# Substitutions at a nanobody interface with N-acetyltransferase GCN5

The surface that the nanobody covers on this Actinomycetes GCN5 N-acetyltransferase spans several strands, the helices beside them and an adjoining loop. It mixes aromatic and aliphatic side chains with polar groups and exposed backbone. All structures and outcomes described here are computed, and none has been tested by experiment.

Target sequence: MASFAETGSPCNKVAGLGFGGVPTESELGEIEQAFAAFDAPTQIELAHVADPAIGTLLTGRGYRLESFENVLGLALDDRHQRVAPPGIEIRPSGDDEFETWLEIMADAVARPDTQGVPWHEEFPREVYLNAERDFATAGVTRYAALRNGVLAGGAGLRVADGIAQFAGAATTPAHRRQGIQSALLSARLADAAATGCDVAVITTQPGSKSQQNAQRRGFDLLYARAILVKQP

Starting nanobody: QVQLVESGGGVVQPGRSLRLSCAASGQTFGSLALGWYRQAPGKQRELVASIRLGDGSINYADSVKGRFTISRDNSKNTMYLQMNSLKPEDTAVYYCAKLSLLFDGYDIYWGQGTQVTVSS

Structure prediction before any mutation:
């Protein structure tokens, strides 16, 4: 239910609360003390389909609703196939090319596709590099996309407990609109299915472009969840 | 819905101070960094200061080093920009921003902006 990485990591959260029943006051107190030890607010993800008594319990303990997220899913089966246009190869990216892979990902995200409009890098490059390093330590498997033998993009996949979770994907500007993003997705879906995952999931903000893109690719809304936060 | 809400802008004389506040969401999977940007009339938006959410490391634009301080109060889920020794060239609309990971890339969430005007 709870996960911790480093202080302020995006992996610090309590997930799945309410799928195993209403927690006791003592269980919540232990969770809150763990977050307080790192001087971090307790962040809980509460599924909208969970027992309403959990919401009453949390609000009574000083949790504030901060946002909603949509969890979208795609059922995995043996029909998922790797599909890539000619000249495009998708493969796992090993540790021996990690630094090169990071540079490609950082370059790709620094120049988002704005339909031909020039774009300037908005956040320092180190923010993107450190996020990908954090994902590597959190068990995210890296994928490389090559176009005609040149590293052109990448993506991430995390598998846990029969669930495949997609971490960001990016393609460098010179290689966009060649089918790399769809090839990265098909490869990750096929690999997740082959490892025995039942479902692939993504989390999006309600009504976002990311949600729309996922739905076009066959993901369906599974449930919404509330993000509740209590300060230490 | 989640939003970034800036406050604390105003009109001040050169050499004075202002503190901007940004009410920000708590962390979710994909929240990577918070920052302050500014846009002066006729110029492109520029990064002023940022905090990485993973390790708390801070970056400043050269033009504000030593004068501006970015900070975050985790207990209030609020980011601040303390702006000391203000100069007329600091006049701009200041935006709070959050870098987020998406399913298919990264995006920056922007606040509505707050005006800072430094004039005698």
């Amino acid at each position: 239910m709870a996960s911790f990485a480093e202080t302020g990591s995006p992996c610090n959260k309590v997930a799945g609360l309410g799928f195993g029943g209403v927690p006791t006051e003592s269980e919540l107190g232990e969770i809150e003390q763990a977050f307080a030890a790192f001087d971090a607010p307790t962040q809980i993800e509460l599924a909208h389909v969970a027992d309403p008594a959990i919401g009453t319990l949390l609000t009574g303990r000083g949790y504030r609703l901060e946002s909603f997220e949509n969890v979208l899913g795609l059922a995995l089966d043996d029909r998922h196939q790797r599909v890539a246009p000619p000249g495009i190869e998708i493969r796992p990216s090993g540790d021996d090319e990690f630094e090169t892979w990071l540079e490609i990902m950082a370059d790709a995200v620094a120049r988002p596709d704005t339909q031909g409009v020039p774009w300037h890098e908005e956040f320092p490059r180190e923010v993107y590099l450190n996020a990908e390093r954090d994902f590597a330590t959190a068990g995210v498997t890296r994928y490389a996309a090559l176009r005609n033998g040149v590293l052109a993009g990448g993506a991430g996949l995390r598998v846990a407990d029969g669930i495949a979770q997609f971490a960001g994907a990016a393609t460098t500007p010179a290689h966009r609109r060649q089918g790399i993003q769809s090839a990265l997705l098909s490869a990750r879906l096929a690999d997740a299915a082959a490892t025995g995952c039942d479902v692939a999931v993504i989390t999006t903000q309600p009504g976002s472009k990311s949600q729309q893109n996922a739905q076009r690719r066959g993901f369906d809304l599974l449930y919404a969840r509330a993000i509740l936060v209590k300060q230490p | 819905q989640v939003q970034l809400v800036e406050s604390g802008g105003g009109v001040v004389q050169p050499g004075r101070s202002l503190r901007l506040s940004c009410a920000a969401s708590g962390q979710t999977f994909g929240s990577l960094a918070l920052g302050w940007y500014r846009q002066a009339p006729g110029k492109q938006r520029e990064l002023v200061a940022s905090i990485r959410l993973g390790d708390g490391s801070i970056n400043y634009a050269d033009s504000v080093k030593g004068r501006f301080t970015i900070s975050r109060d985790n207990s209030k889920n609020t980011m601040y920009l303390q702006m000391n020794s203000l100069k007329p060239e600091d006049t701009a609309v200041y935006y709070c921003a959050k870098l987020s990971l998406l399913f298919d890339g990264y995006d920056i969430y922007w606040g509505q902006g707050t005006q800072v005007t430094v004039s005698s």

Residues are numbered sequentially along each chain, without an antibody numbering scheme. Each candidate is made from the running best, initially the starting nanobody, and compared with it.

## CDR3 among the strands and helices

The first candidate carries D55Y/D104E. In the binder, Asp55 of CDR2 only grazes target Thr7, while Asp104 of CDR3 hydrogen-bonds to target Asn213. The pair is computed to be unfavorable and is set aside. No reliable bound arrangement emerges for it. The extra methylene of glutamate may carry the carboxylate past its partner, but the bulky tyrosine could equally be responsible.

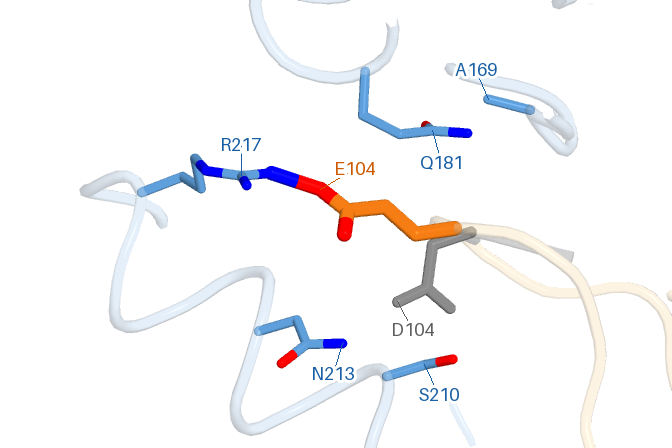
D104E, with the old side chain in gray, the new one in orange, and target residues including Ser210, Asn213 and Arg217 in blue. Throughout, dashed lines are the polar contacts of just the one model drawn; some don't hold up in repeat predictions, and the text doesn't count them.

Y106R replaces a binder tyrosine that rests against target Val109 and Tyr128 and hydrogen-bonds to Glu132. Computed binding goes down, and the starting nanobody remains the running best. The variant cannot be placed on the target with confidence. Arginine could in principle pair with Glu132, but it probably cannot replace a ring that fits nonpolar neighbors while presenting a hydroxyl to the acid.

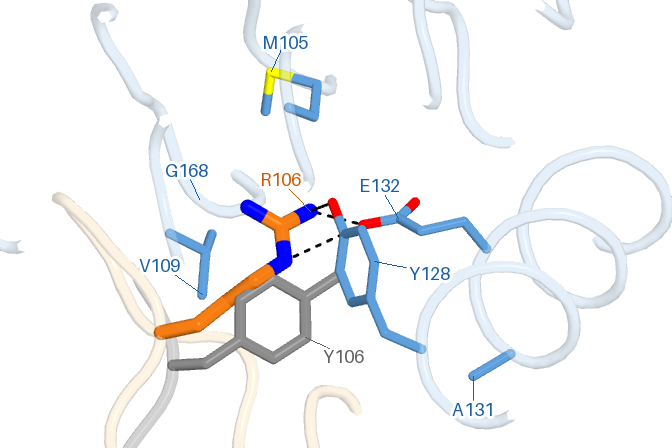
Y106R beside target Met105, Val109, Tyr128 and Glu132.

L101V shortens a CDR3 leucine that lies against target Phe135 and Gly168. The result is a predicted gain, and this candidate becomes the running best. Valine keeps the Phe135 contact, and the backbone of binder Leu102 now hydrogen-bonds to that of target Gly168. Binder Phe103 gains contact with target Asn213 while losing Leu185 and its backbone bond to Ser210, and binder Thr28 leaves target Glu69. The smaller side chain may let CDR3 settle close enough to the strand for the backbones to pair.

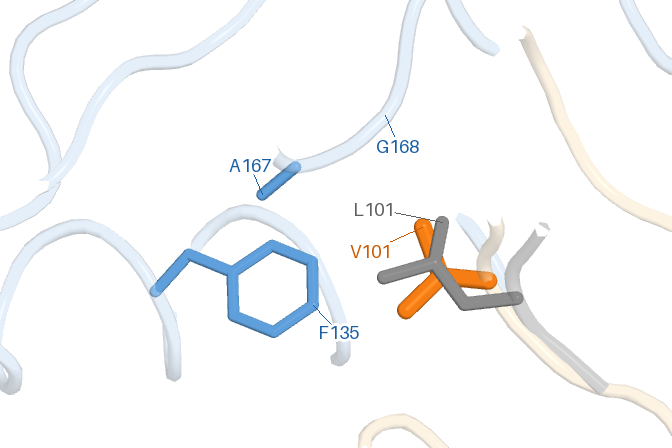
L101V with target Phe135, Ala167 and Gly168.

Y106R is next made in the Val101 background, where the tyrosine still contacts target Val109 and Tyr128 and bonds to Glu132. A large predicted loss follows, so Tyr106 stays. Again the model gives no dependable complex. Losses in both backgrounds suggest that a complementary charge is a poor exchange for the aromatic ring at this site.

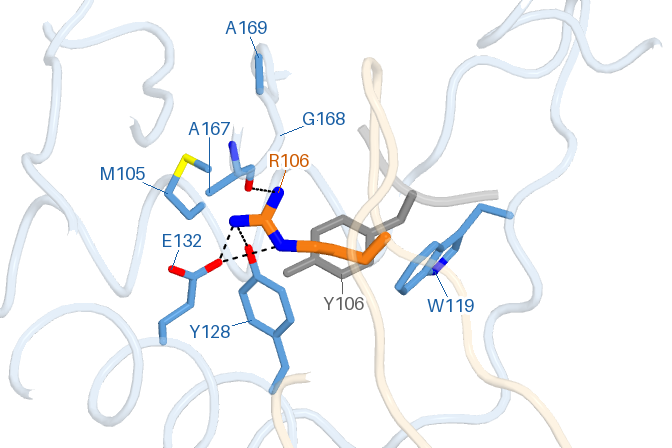
Y106R amid target Met105, Trp119, Tyr128 and Glu132.

## CDR1, CDR2 and the base of CDR3

G26T adds a side chain in CDR1, where the glycine of the running best makes only faint contact with target Glu66. The substitution is computed to be favorable and is carried forward. Threonine lies against target Gln43, Glu66, Ile227 and Val229, and binder Arg52 gains contact with target Val127. With both a methyl and a hydroxyl, threonine plausibly suits this partly polar, partly aliphatic strand surface.

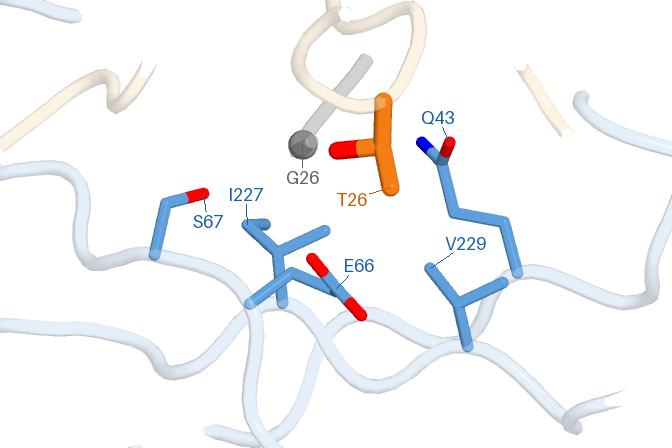
G26T near target Gln43, Glu66, Ile227 and Val229, with the old binder laid onto the new pose.

R52K alters a CDR2 arginine that runs along target Val127 and Asn130 and forms a salt bridge with Asp134. This is expected to hurt badly, and arginine is retained. The lysine variant has no trustworthy pose to inspect. Because the positive charge is preserved, the likely requirement is arginine's reach and its flat guanidinium group, which can engage a carboxylate while lying along a helix.

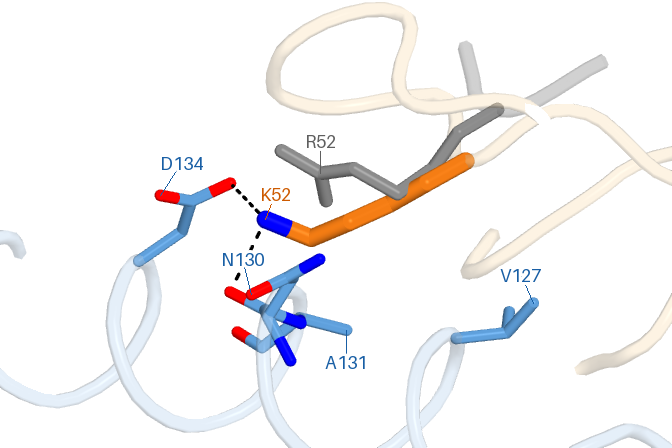
R52K with target Val127, Asn130, Ala131 and Asp134.

At the base of CDR3, A97Y changes an alanine that sits against target Phe123. Computed binding falls steeply, leaving the running best unchanged. The new contacts cannot be assigned reliably. Target Phe123 also meets binder Ala33, Tyr37, Ser50, Leu99 and Ile108, so a tyrosine may fill the space that this cluster leaves for the target's ring.

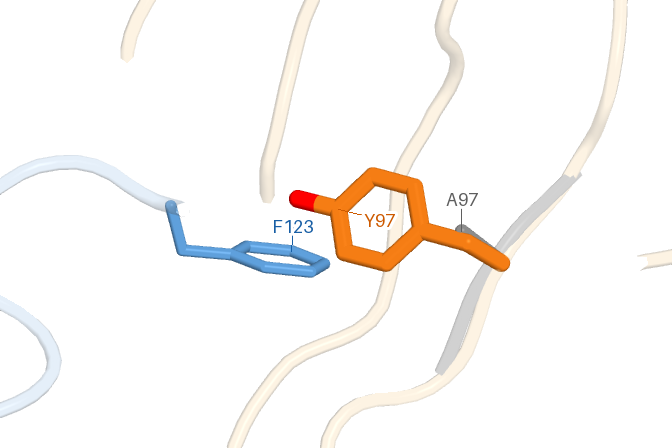
A97Y and target Phe123, with the variant laid onto the earlier design's pose.

## CDR1 and the Gly168 strand

F29E/L102M changes two loops at once. In the running best, binder Phe29 contacts target Phe4 and Gln165, while binder Leu102 leans on target Ser210 and shares a backbone hydrogen bond with Gly168. Together the substitutions are expected to help, and both enter the running best. Glu29 only brushes target Met1 and Gln165, whereas Met102 keeps the leucine's contacts. Binder Asp104 gains a hydrogen bond to target Ser210, and binder Thr26 loses target Glu66. Flexible, unbranched methionine might let CDR3 sit better against the helix, though this candidate alone cannot apportion the credit.

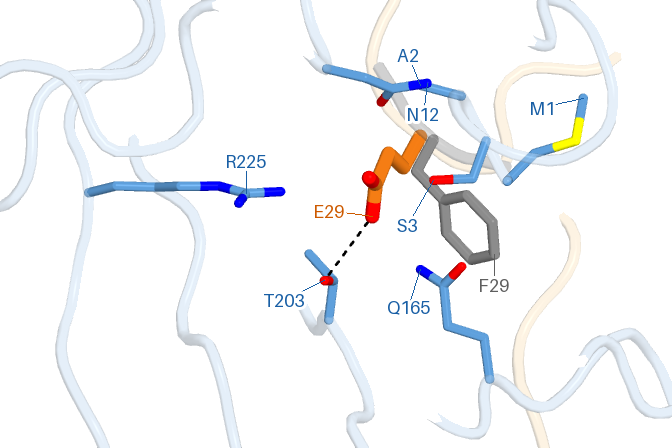
F29E among target Met1, Asn12, Gln165, Thr203 and Arg225.

T26G restores glycine in place of a threonine whose steady contact is now target Gln43. Computed binding is essentially unchanged, and Thr26 is kept. Glycine skims target Glu66 and Ser67, while neighboring binder Ser25 comes to rest on Glu66. That contact may compensate, or the earlier advantage of threonine may have depended on the broader contact it made in the previous background.

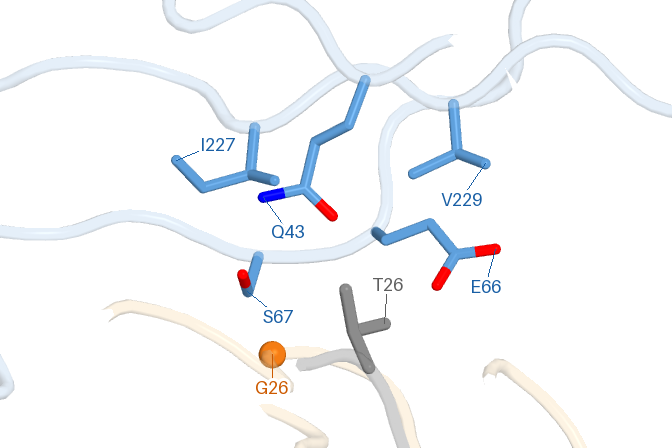
T26G beside target Gln43, Glu66 and Ser67.

E29F returns phenylalanine to the position where glutamate lightly meets target Met1 and Gln165. The prediction is neutral, so the running best keeps Glu29. The ring lies on Gln165, binder Gln3 reaches target Ser67, and binder Val101 adds target Ala167 and Gly168. In exchange, binder Gln27 and Tyr37 lose hydrogen bonds to target Gln43 and Phe123, respectively, and binder Phe103 leaves target Ser210. Since this candidate holds its level with Met102 but without Glu29, L102M is the likelier source of the pair's predicted gain.

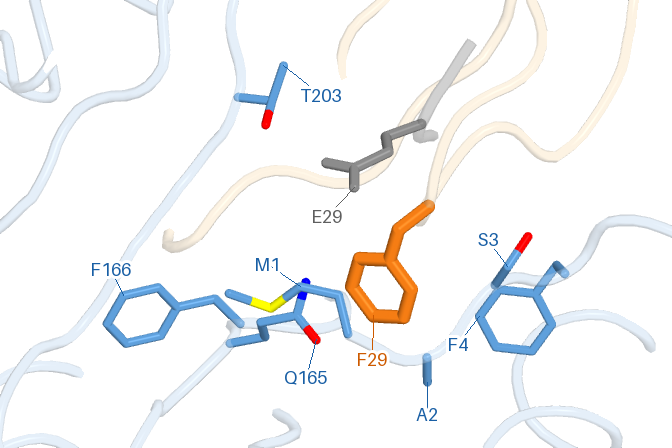
E29F with target Met1, Phe4, Gln165 and Thr203.

S31W puts tryptophan in place of a CDR1 serine that has no persistent target contact. It is computed to be unfavorable and is not adopted. The indole makes only glancing contact with target Met1 and Ala2. Binder Thr26 regains target Glu66, but binder Phe103 loses target Ser210. The large ring apparently finds little surface to bury against and may disturb the seating of the loops.

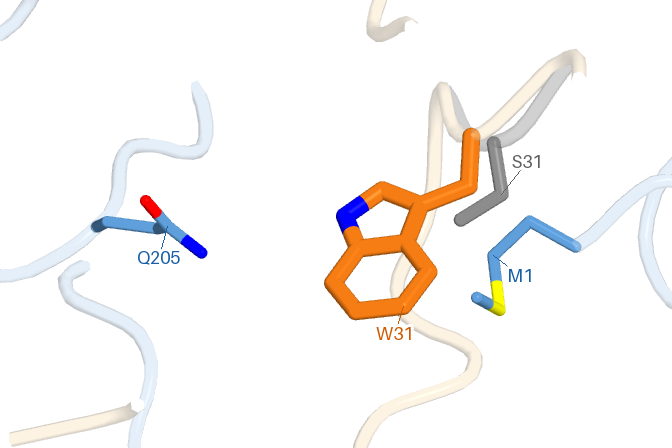
S31W near target Met1 and Gln205.

## The Phe123 loop and the Ser210 helix

A97L places a branched aliphatic side chain where the binder's alanine meets target Phe123. The outcome is a predicted loss, and Ala97 stays. The binder shifts on the target, bringing Leu97 and Tyr37 against target Pro124 and Val127, and Glu29 against target Thr204. Binder Ala33 loses target Phe123, and hydrogen bonds disappear between binder Tyr37 and target Glu122 and between binder Gln27 and target Gln43. Taken with A97Y, this suggests that larger side chains crowd the space for Phe123.

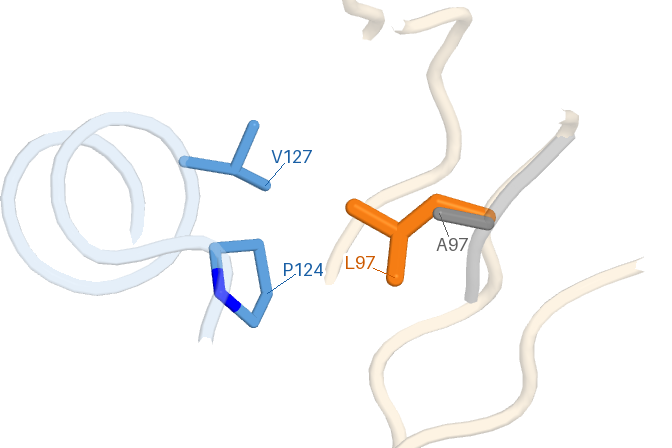
A97L with target Pro124 and Val127, the old binder being laid onto the new pose.

D104G removes a binder side chain that rests on target Ser210 and hydrogen-bonds to both Ser210 and Asn213. Computed binding goes down sharply, and aspartate is retained. No well-defined complex is predicted. Deleting the carboxylate probably removes a polar anchor on the helix, and glycine may also make CDR3 more flexible.

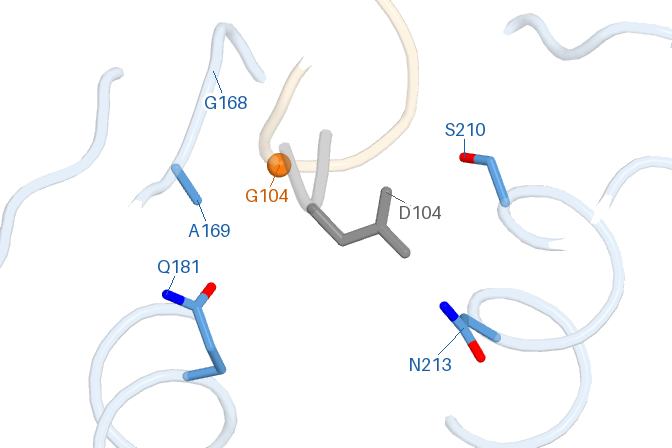
D104G near target Gln181, Ser210 and Asn213, with the variant laid onto the earlier design's pose.

## CDR1 and the flank of CDR3

T26Y introduces an aromatic ring where the binder's threonine contacts target Gln43. It is expected neither to help nor to hurt, and the running best stands. Tyrosine makes only marginal contact with target Gln43 and Ile227, so its added surface seems to go largely unused.

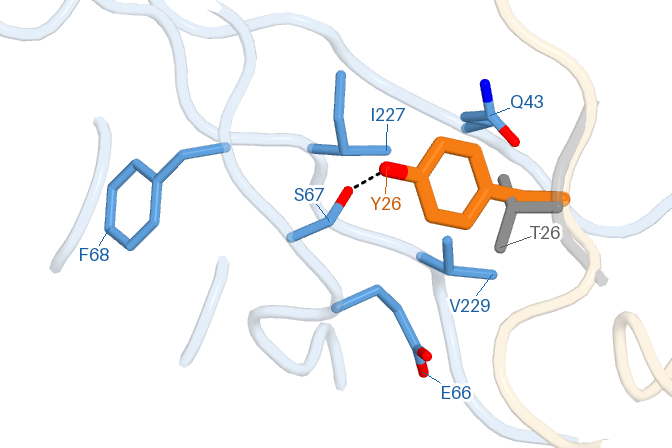
T26Y beside target Gln43, Glu66, Ile227 and Val229.

G30Y replaces a CDR1 glycine that makes no lasting contact with the target. Computed binding stays about level, and the substitution is not carried forward. The tyrosine does settle against target Phe4 and Thr203, but the contacts do not explain why this brings no advantage.

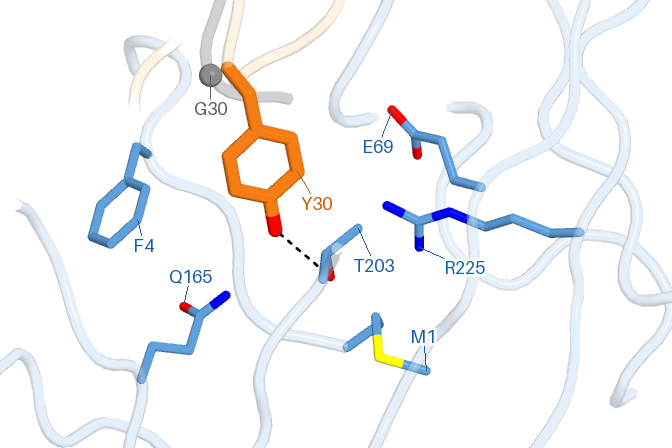
G30Y with target Phe4, Glu69, Gln165 and Thr203.

E29M/D107L exchanges two acidic binder residues for nonpolar ones. Glu29 lightly touches target Met1 and Gln165, and Asp107 just reaches target Ser210. The pair is computed to be strongly unfavorable and is discarded. Its bound arrangement is too uncertain to interpret. Position 29 tolerates nonpolar phenylalanine, which casts suspicion on D107L, perhaps through an effect on CDR3 shape, but neither substitution is tested alone.

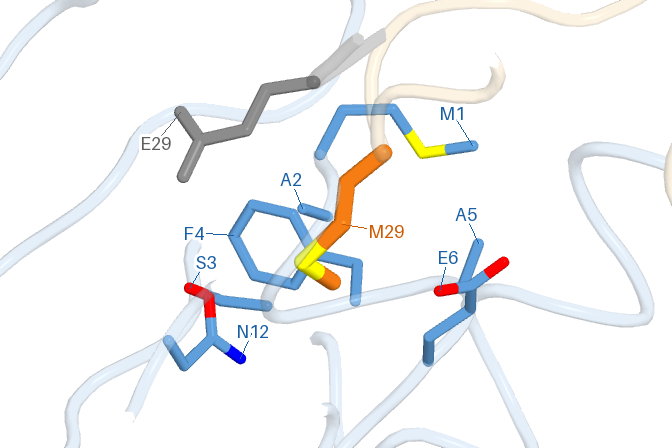
E29M near target Met1, Phe4 and Asn12, with the variant laid onto the earlier design's pose.

T26H puts an imidazole in place of the threonine lying against target Gln43. No appreciable change in binding is predicted, so threonine remains. Histidine forms a hydrogen bond to target Ser67 instead, apparently trading one peripheral contact for another of similar worth.

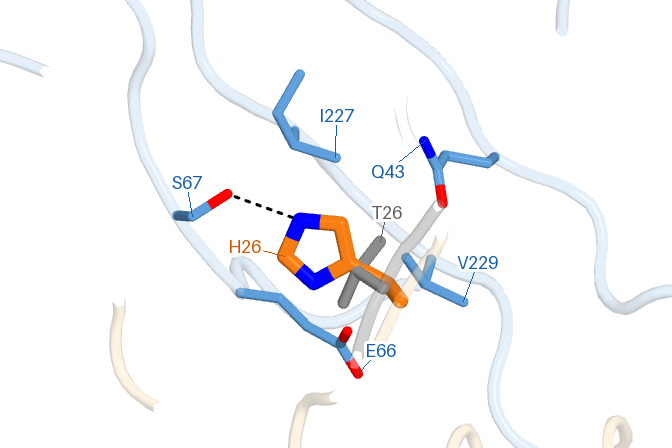
T26H with target Gln43, Glu66 and Ser67.

## The whole interface

The best design overall carries G26T/F29E/L101V/L102M. Its computed binding is far better than that of the starting nanobody, and its interface is predicted with moderate confidence.

Final nanobody: QVQLVESGGGVVQPGRSLRLSCAASTQTEGSLALGWYRQAPGKQRELVASIRLGDGSINYADSVKGRFTISRDNSKNTMYLQMNSLKPEDTAVYYCAKLSVMFDGYDIYWGQGTQVTVSS

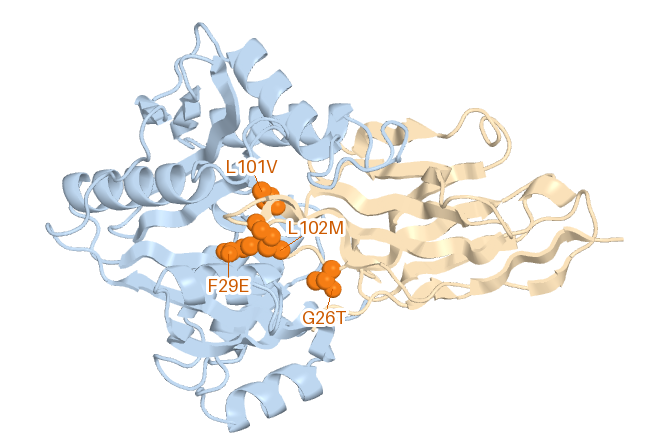
The final complex, with the target in pale blue, the binder in pale orange and the side chains that differ from the start as orange spheres.

The predictions favor a binder whose CDR3 fits closely against the target's strands and helices. Binder position 106 is best served by tyrosine, with its ring against target Val109 and Tyr128 and a hydrogen bond to Glu132. Position 104 favors aspartate, bonding to target Ser210 and Asn213. A compact valine at 101 covers target Phe135 and seems to permit backbone pairing with Gly168, while methionine is probably preferable to leucine at 102. Binder Phe103 occupies a largely nonpolar site formed by target Phe166, Ile202 and Ala214, although no candidate varies it.

Elsewhere, the predictions favor arginine at binder position 52, opposite target Asp134, and a small residue at 97 that leaves room for target Phe123. CDR1 is more permissive: several side chains perform alike at 26 in the final background, glutamate and phenylalanine are comparable at 29, and tyrosine is tolerated at 30.

The changes expected to hurt are added bulk at 97, tryptophan at 31, lysine at 52, glycine at 104 and arginine at 106. D55Y/D104E and E29M/D107L are also best avoided, though the share of each substitution is unresolved. On this surface, computed binding benefits more from a refined fit around the existing anchors than from large added side chains.